Nanobody variants against Mycobacterium bovis Mb2227c

The target is protein Mb2227c from Mycobacterium bovis: MTVQNEPSAKTHGVILTEAAAAKAKSLLDQEGRDDLALRIAVQPGGCAGLRYNLFFDDRTLDGDQTAEFGGVRLIVDRMSAPYVEGASIDFVDTIEKQGFTIDNPNATGSCACGDSFN

The starting nanobody, numbered sequentially along its chain: QVQLQESGGGLVQPGGSLRLSCAASGFIIAKYDMYWVRQAPEKGLEWVSTIEGLLGNPYYKDSVKGRFTVSRDNAKNTLYLQMNSLKPEDAAQYYCATEIREGKRDVPYRGQGTQVTVSS

Here is the predicted structure of the unmutated complex.
Amino acid sequence: MTVQNEPSAKTHGVILTEAAAAKAKSLLDQEGRDDLALRIAVQPGGCAGLRYNLFFDDRTLDGDQTAEFGGVRLIVDRMSAPYVEGASIDFVDTIEKQGFTIDNPNATGSCACGDSFN
Amino acid sequence: QVQLQESGGGLVQPGGSLRLSCAASGFIIAKYDMYWVRQAPEKGLEWVSTIEGLLGNPYYKDSVKGRFTVSRDNAKNTLYLQMNSLKPEDAAQYYCATEIREGKRDVPYRGQGTQVTVSS
């Protein structure tokens, strides 16, 4: 008996909180697009070297890792996955900030410019 | 149909303040990065500020950091640029802009702009 392949371990360790999932679902419902997923990616940028990108995407890329939270698919590409392992995506609606936030235990700090992580 | 309409420009003395608005329709601004660019006479377009769509983080050109603040009111679908401590070098036509994915390409959109004049 050959070992059946485990379902691809394509899940990722990024968590979408209940608040973030509800908000993302609301935004998707407003446009009526069931084909969109939420993508988190890491790109070069800023003086600390890395910057987050969070957006809705209809593409599937080779090596994408997916998980579902509250009816919202969360996708992490293969290249970004190591940088965001264990991160949590939340949504805040305060006087000071209205938007999604990322709490990333892999981040060691930001640069003096204030706009990147490493 | 995507439309962007800037307002709030005008004449101000050096050191003064203005708040620009960009009313958006045809899309939800909370989903897209929005940015401000400006163009002075005989100069090209110059990036000023960006606010990320979902993340909401602001970014600024170095020369305006600490003086300008980009923000938005998602309920009103409106982008703002608060400009403080204005200098003659800030005088320009200011545009709000975004890129929206339509099919396989990102389509740029920009309003008609609003004029900021700084005179001594």

All structures and effects on binding here are computed predictions, not measurements.

Mutant: N57E, P58H and Y59L; predicted classification: affinity-reducing. In the starting design, the first reference, CDR2 residue N57 hydrogen-bonds to target K97, while P58 and Y59 make no steady contact. The mutant cannot be placed reliably on the target, so the cause is unresolved.

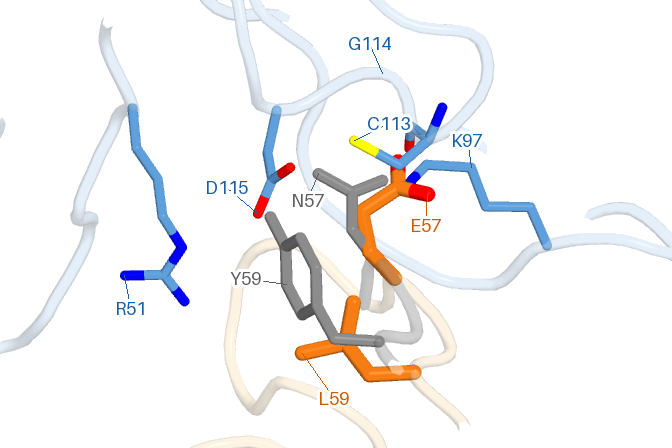
N57E and Y59L near target R51, K97 and D115, with old side chains gray, new ones orange and target residues blue. The close-ups each come from a single predicted structure, whose polar contacts are dashed; only those that persist from model to model count as bonds in the text.

Predicted binding with R101P and K104G improves greatly. In CDR3, R101 lies against the like-charged target R59, whereas P101 rests on target L36 and D58 and hydrogen-bonds through its backbone to R33. K104 has no stable partner, but the G104 backbone bonds to target D58. The pose shifts: binder I28 and Y32 gain hydrogen bonds to target E31, and N57 trades target K97 for D115. Less repulsion and a closer-fitting loop may both contribute. This mutant becomes the reference.

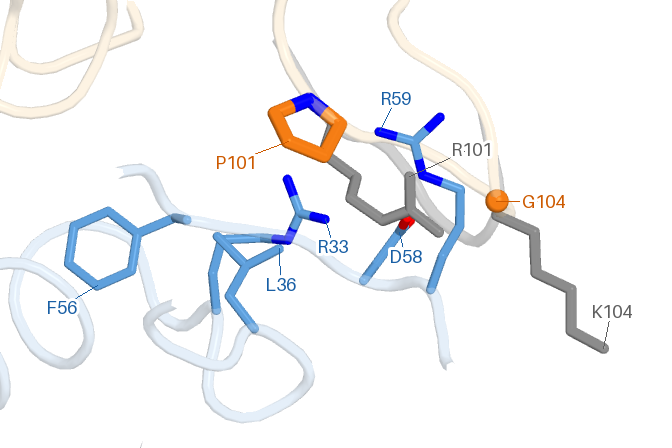
R101P and K104G near target R33, L36, D58 and R59, with the old binder laid onto the new pose.

When L54Y, Y59D and E102I are modeled, the complex is strongly destabilized. In the reference, binder L54 sits among target L54, F55, F56 and F100, Y59 leans on target R51, and E102 grazes target R33 and D58. No dependable pose emerges. Tyrosine may crowd the hydrophobic patch, but its effect is not isolated.

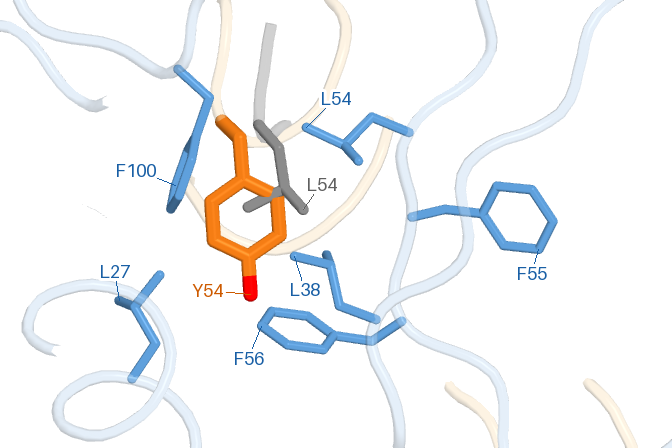
L54Y among target L54, F55, F56 and F100, laid onto the earlier pose.

Per the model, Y32N with G103I probably lowers affinity sharply. Binder Y32 hydrogen-bonds to target E31, and the G103 backbone to target D58. The mutant's placement is uncertain; asparagine may be too short, or isoleucine may distort the loop.

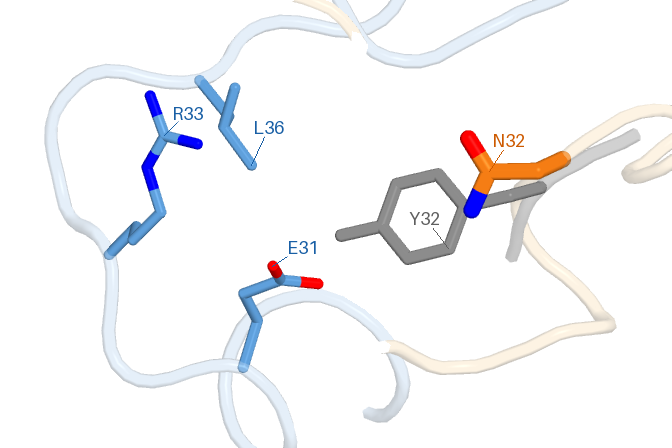
Y32N beside target E31, R33 and L36.

The I28H mutant is classed as neutral for predicted affinity. This CDR1 side chain exchanges packing against target Q30 and E31 for L27. The backbone bond to target E31 persists, which may explain the tolerance. The reference keeps I28.

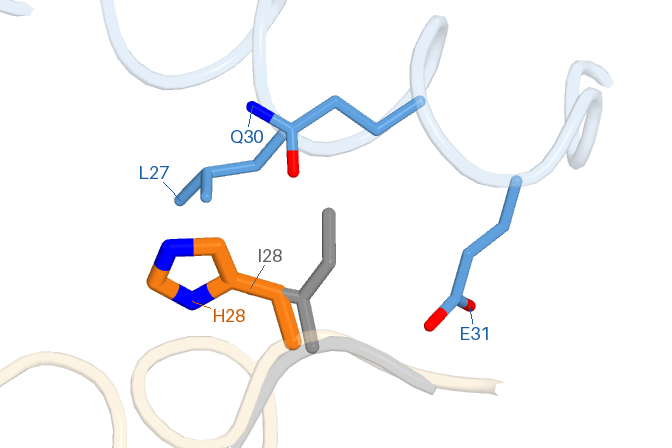
I28H beside target L27, Q30 and E31.

Computed binding with E52D and I100Q worsens greatly. Binder D52, like E52, forms a salt bridge with target R51 near the like-charged D115, and Q100 loses only a glancing contact with target R33. These contacts do not explain so large a drop.

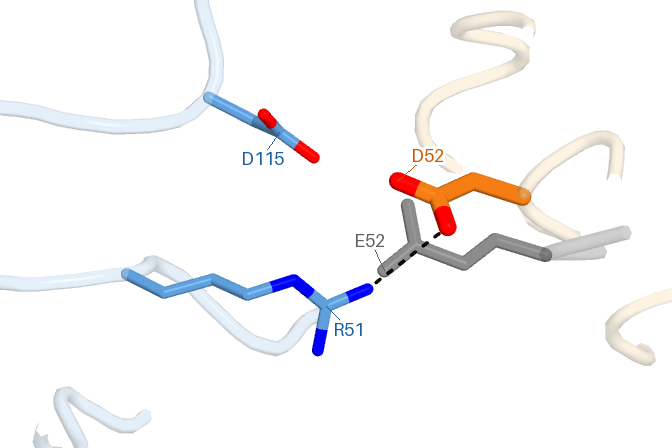
E52D with target R51 and D115.

When Y59R is modeled, the complex is about as stable as before. Arginine lies against target R51 as tyrosine does, despite the like charge, and binder N57 switches from target D115 back to K97. The edit is not kept.

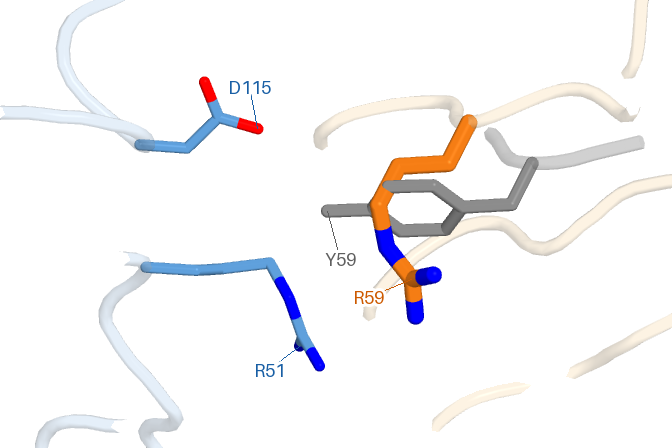
Y59R with target R51 and D115.

Per the model, Y32R with G104E probably lowers affinity a great deal. The reference bonds to target E31 through Y32 and to D58 through the G104 backbone; the mutant has no trustworthy pose. Glutamate could repel target D58, although Y32R may also be responsible.

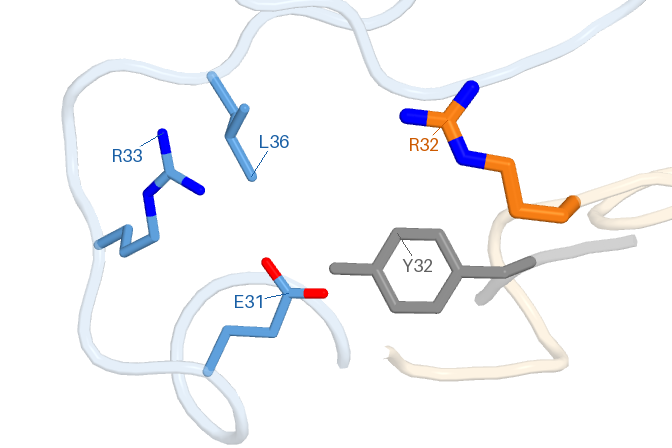
Y32R near target E31, R33 and L36.

Mutant: F27I, L54F and G104A; predicted classification: strongly affinity-reducing. Binder F27 only brushes target E31, whereas L54 occupies the hydrophobic patch and G104 bonds to target D58. Extra bulk at 54 or 104 is a plausible cause, but the new contacts cannot be determined.

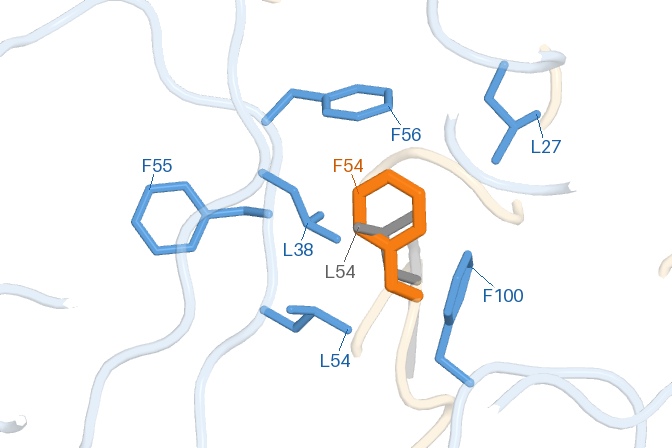
L54F among target L54, F55, F56 and F100.

Predicted binding with L54N worsens greatly, and no reliable pose remains. This single edit puts a polar amide of similar size where leucine meets target L54, F55, F56 and F100. The patch appears to need a nonpolar partner, since burying an amide without hydrogen bonds is costly.

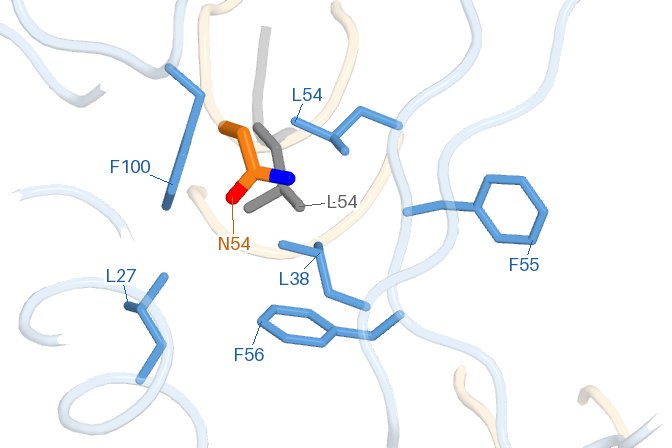
L54N laid onto the earlier pose, with target L54, F55, F56 and F100.

When L55M and P101R are modeled, the complex is destabilized. Binder M55 keeps leucine's contacts with target L54, F100 and I102 and adds a backbone bond to K97. R101 gains a salt bridge with target D57, but loses proline's contacts with R33 and L36 and again approaches target R59. That points tentatively to position 101.

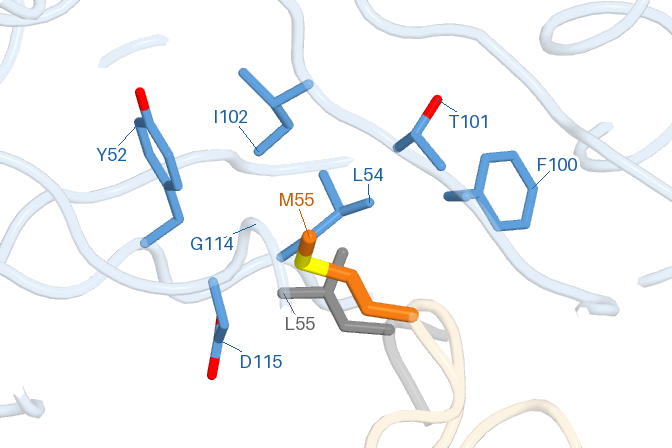
L55M near target Y52, L54, F100 and I102.

Per the model, L54M with P101D probably lowers affinity steeply, leaving the pose undefined. Flexible methionine may fit the hydrophobic patch less well, and aspartate brings negative charge where proline touches target L36 and D58. The two effects cannot be separated.

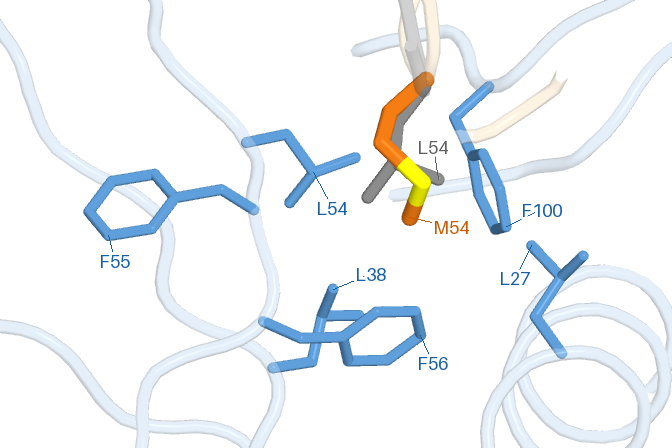
L54M among target L54, F55, F56 and F100.

The L54I mutant is classed as affinity-neutral in the prediction. Isoleucine keeps target L54, F56 and F100, but loses the F55 contact and leucine's backbone-to-backbone bond with F100. Aliphatic packing seems to matter more than that bond. The reference retains leucine.

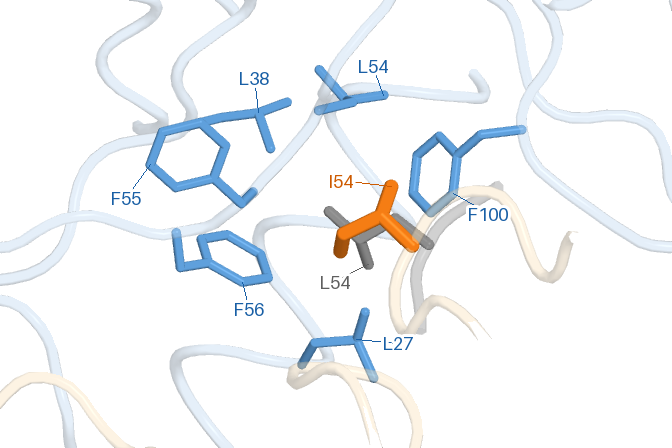
L54I among target L54, F55, F56 and F100.

Predicted binding with I28R, K31M and G104N improves. R28 keeps the backbone bond to target E31 without isoleucine's packing. M31 gives up lysine's salt bridge with target E31 but still lies against L27, E31 and F56, a partly nonpolar surface that may suit methionine. N104 keeps the backbone bond to target D58 and adds contact with R59, while binder Y32 loses its bond to target E31. No single edit can be credited, and all three enter the reference.

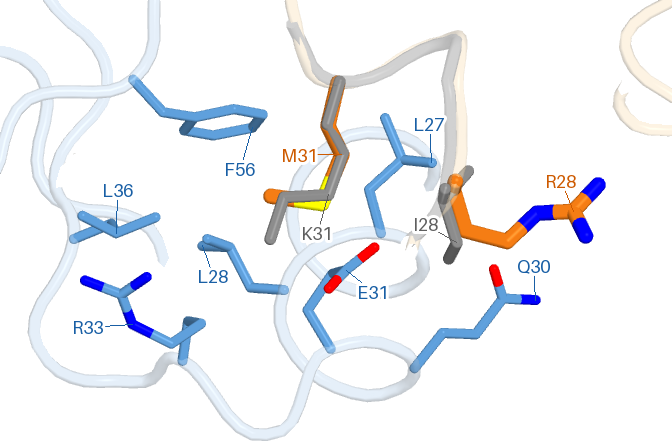
K31M and I28R near target L27, Q30, E31 and F56.

When M31W is modeled, the complex is destabilized. Tryptophan additionally reaches target L28, R33 and L36, and binder R28 gains a salt bridge with target E31. However, the backbone bonds from binder R28 to target E31 and from P101 to target R33 disappear, suggesting that the large ring displaces its neighbors.

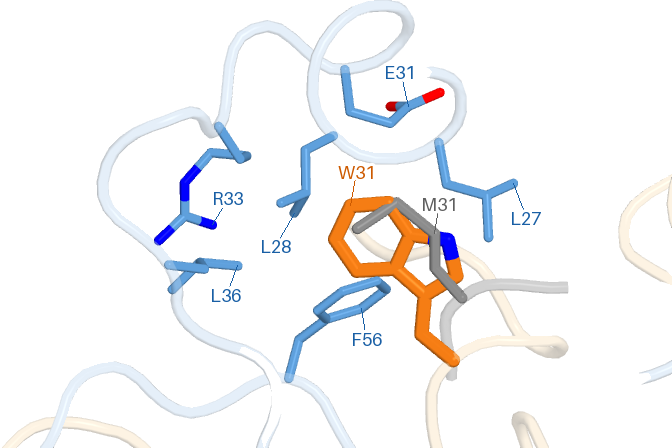
M31W against target L27, L28, E31, R33, L36 and F56.

Per the model, M31I probably leaves affinity about the same. Isoleucine touches target L27, E31 and F56 just as methionine does, consistent with a site suited to medium-sized hydrophobic residues. M31 stays.

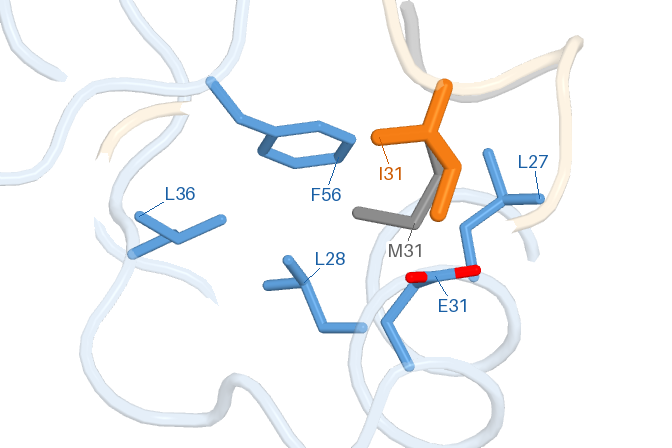
M31I against target L27, E31 and F56.

Mutant: L55F and P101Y; predicted classification: strongly affinity-reducing. Binder F55 picks up target D115 but loses I102 and the backbone bond to K97. Of proline's target partners, Y101 keeps only D58, and binder G103 and N104 lose their bonds to that aspartate. Either ring may be too bulky for the loops to seat properly.

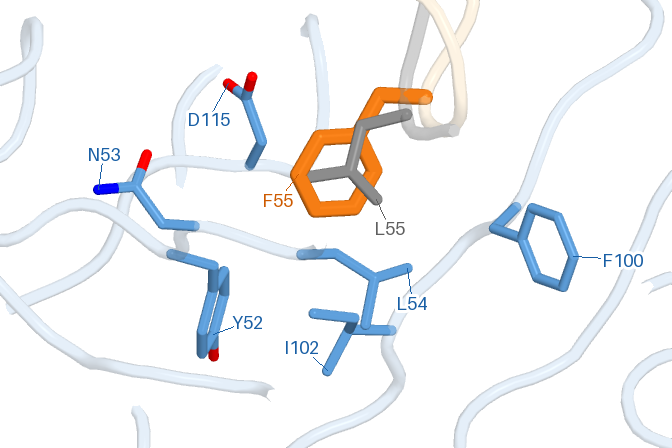
L55F near target Y52, L54, F100, I102 and D115.

Predicted binding with N104G improves, and this mutant becomes the reference. Glycine drops the contact with target R59 but keeps the backbone bond to D58, perhaps with less strain. This implies that the earlier gain comes from I28R, K31M or both, in spite of G104N.

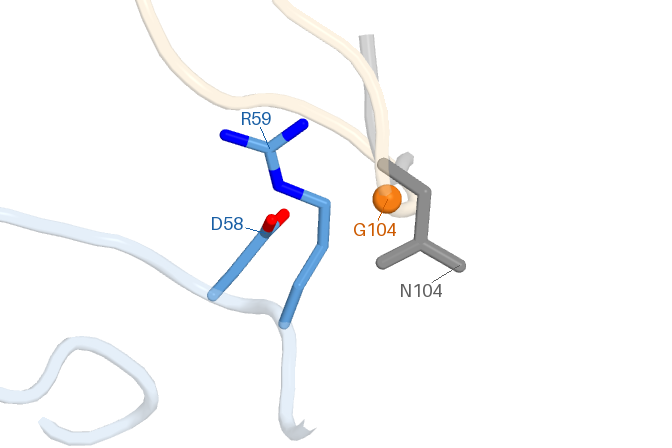
N104G beside target D58 and R59.

The best design of the series carries I28R, K31M, R101P and K104G, and its predicted binding is far better than that of the start: QVQLQESGGGLVQPGGSLRLSCAASGFRIAMYDMYWVRQAPEKGLEWVSTIEGLLGNPYYKDSVKGRFTVSRDNAKNTLYLQMNSLKPEDAAQYYCATEIPEGGRDVPYRGQGTQVTVSS

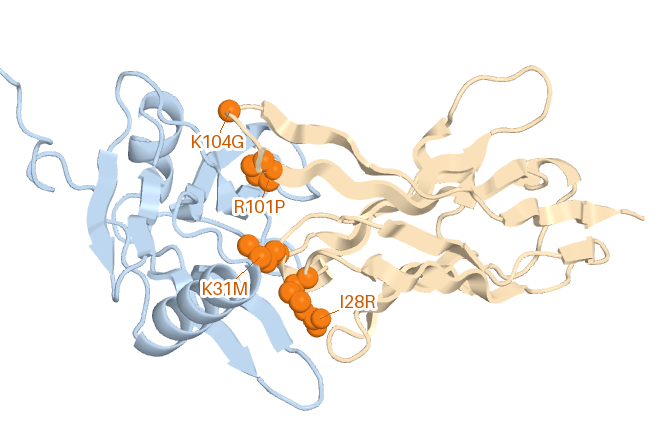
The final complex, with the target pale blue, the binder pale orange and side chains that differ from the start as orange spheres.

The predictions favor an aliphatic CDR2 anchor, with binder positions 54 and 55 covering the target patch of Y52, L54, F55, F56, F100 and I102. Position 54 takes leucine or isoleucine and disfavors polar asparagine. Leucine remains the choice at 55. Aromatic residues and methionine at either position appear only in poorer mutants that carry other edits too.

In CDR1, the predictions favor methionine or isoleucine over tryptophan at 31, against target L27, E31 and F56. Position 28 bonds to target E31 through its backbone and accepts varied side chains.

In CDR3, they favor proline at 101, against target R33 and L36, and glycines at 103 and 104 that offer their backbones to target D58. Nearby, binder D106 pairs with target R59, while N57 in CDR2 bonds to target D115. Charge or bulk at 101, 103 and 104 looks best avoided, although only glycine over asparagine at 104 is tested alone. Added contacts do not by themselves raise predicted affinity, particularly when they cost the loops their backbone hydrogen bonds.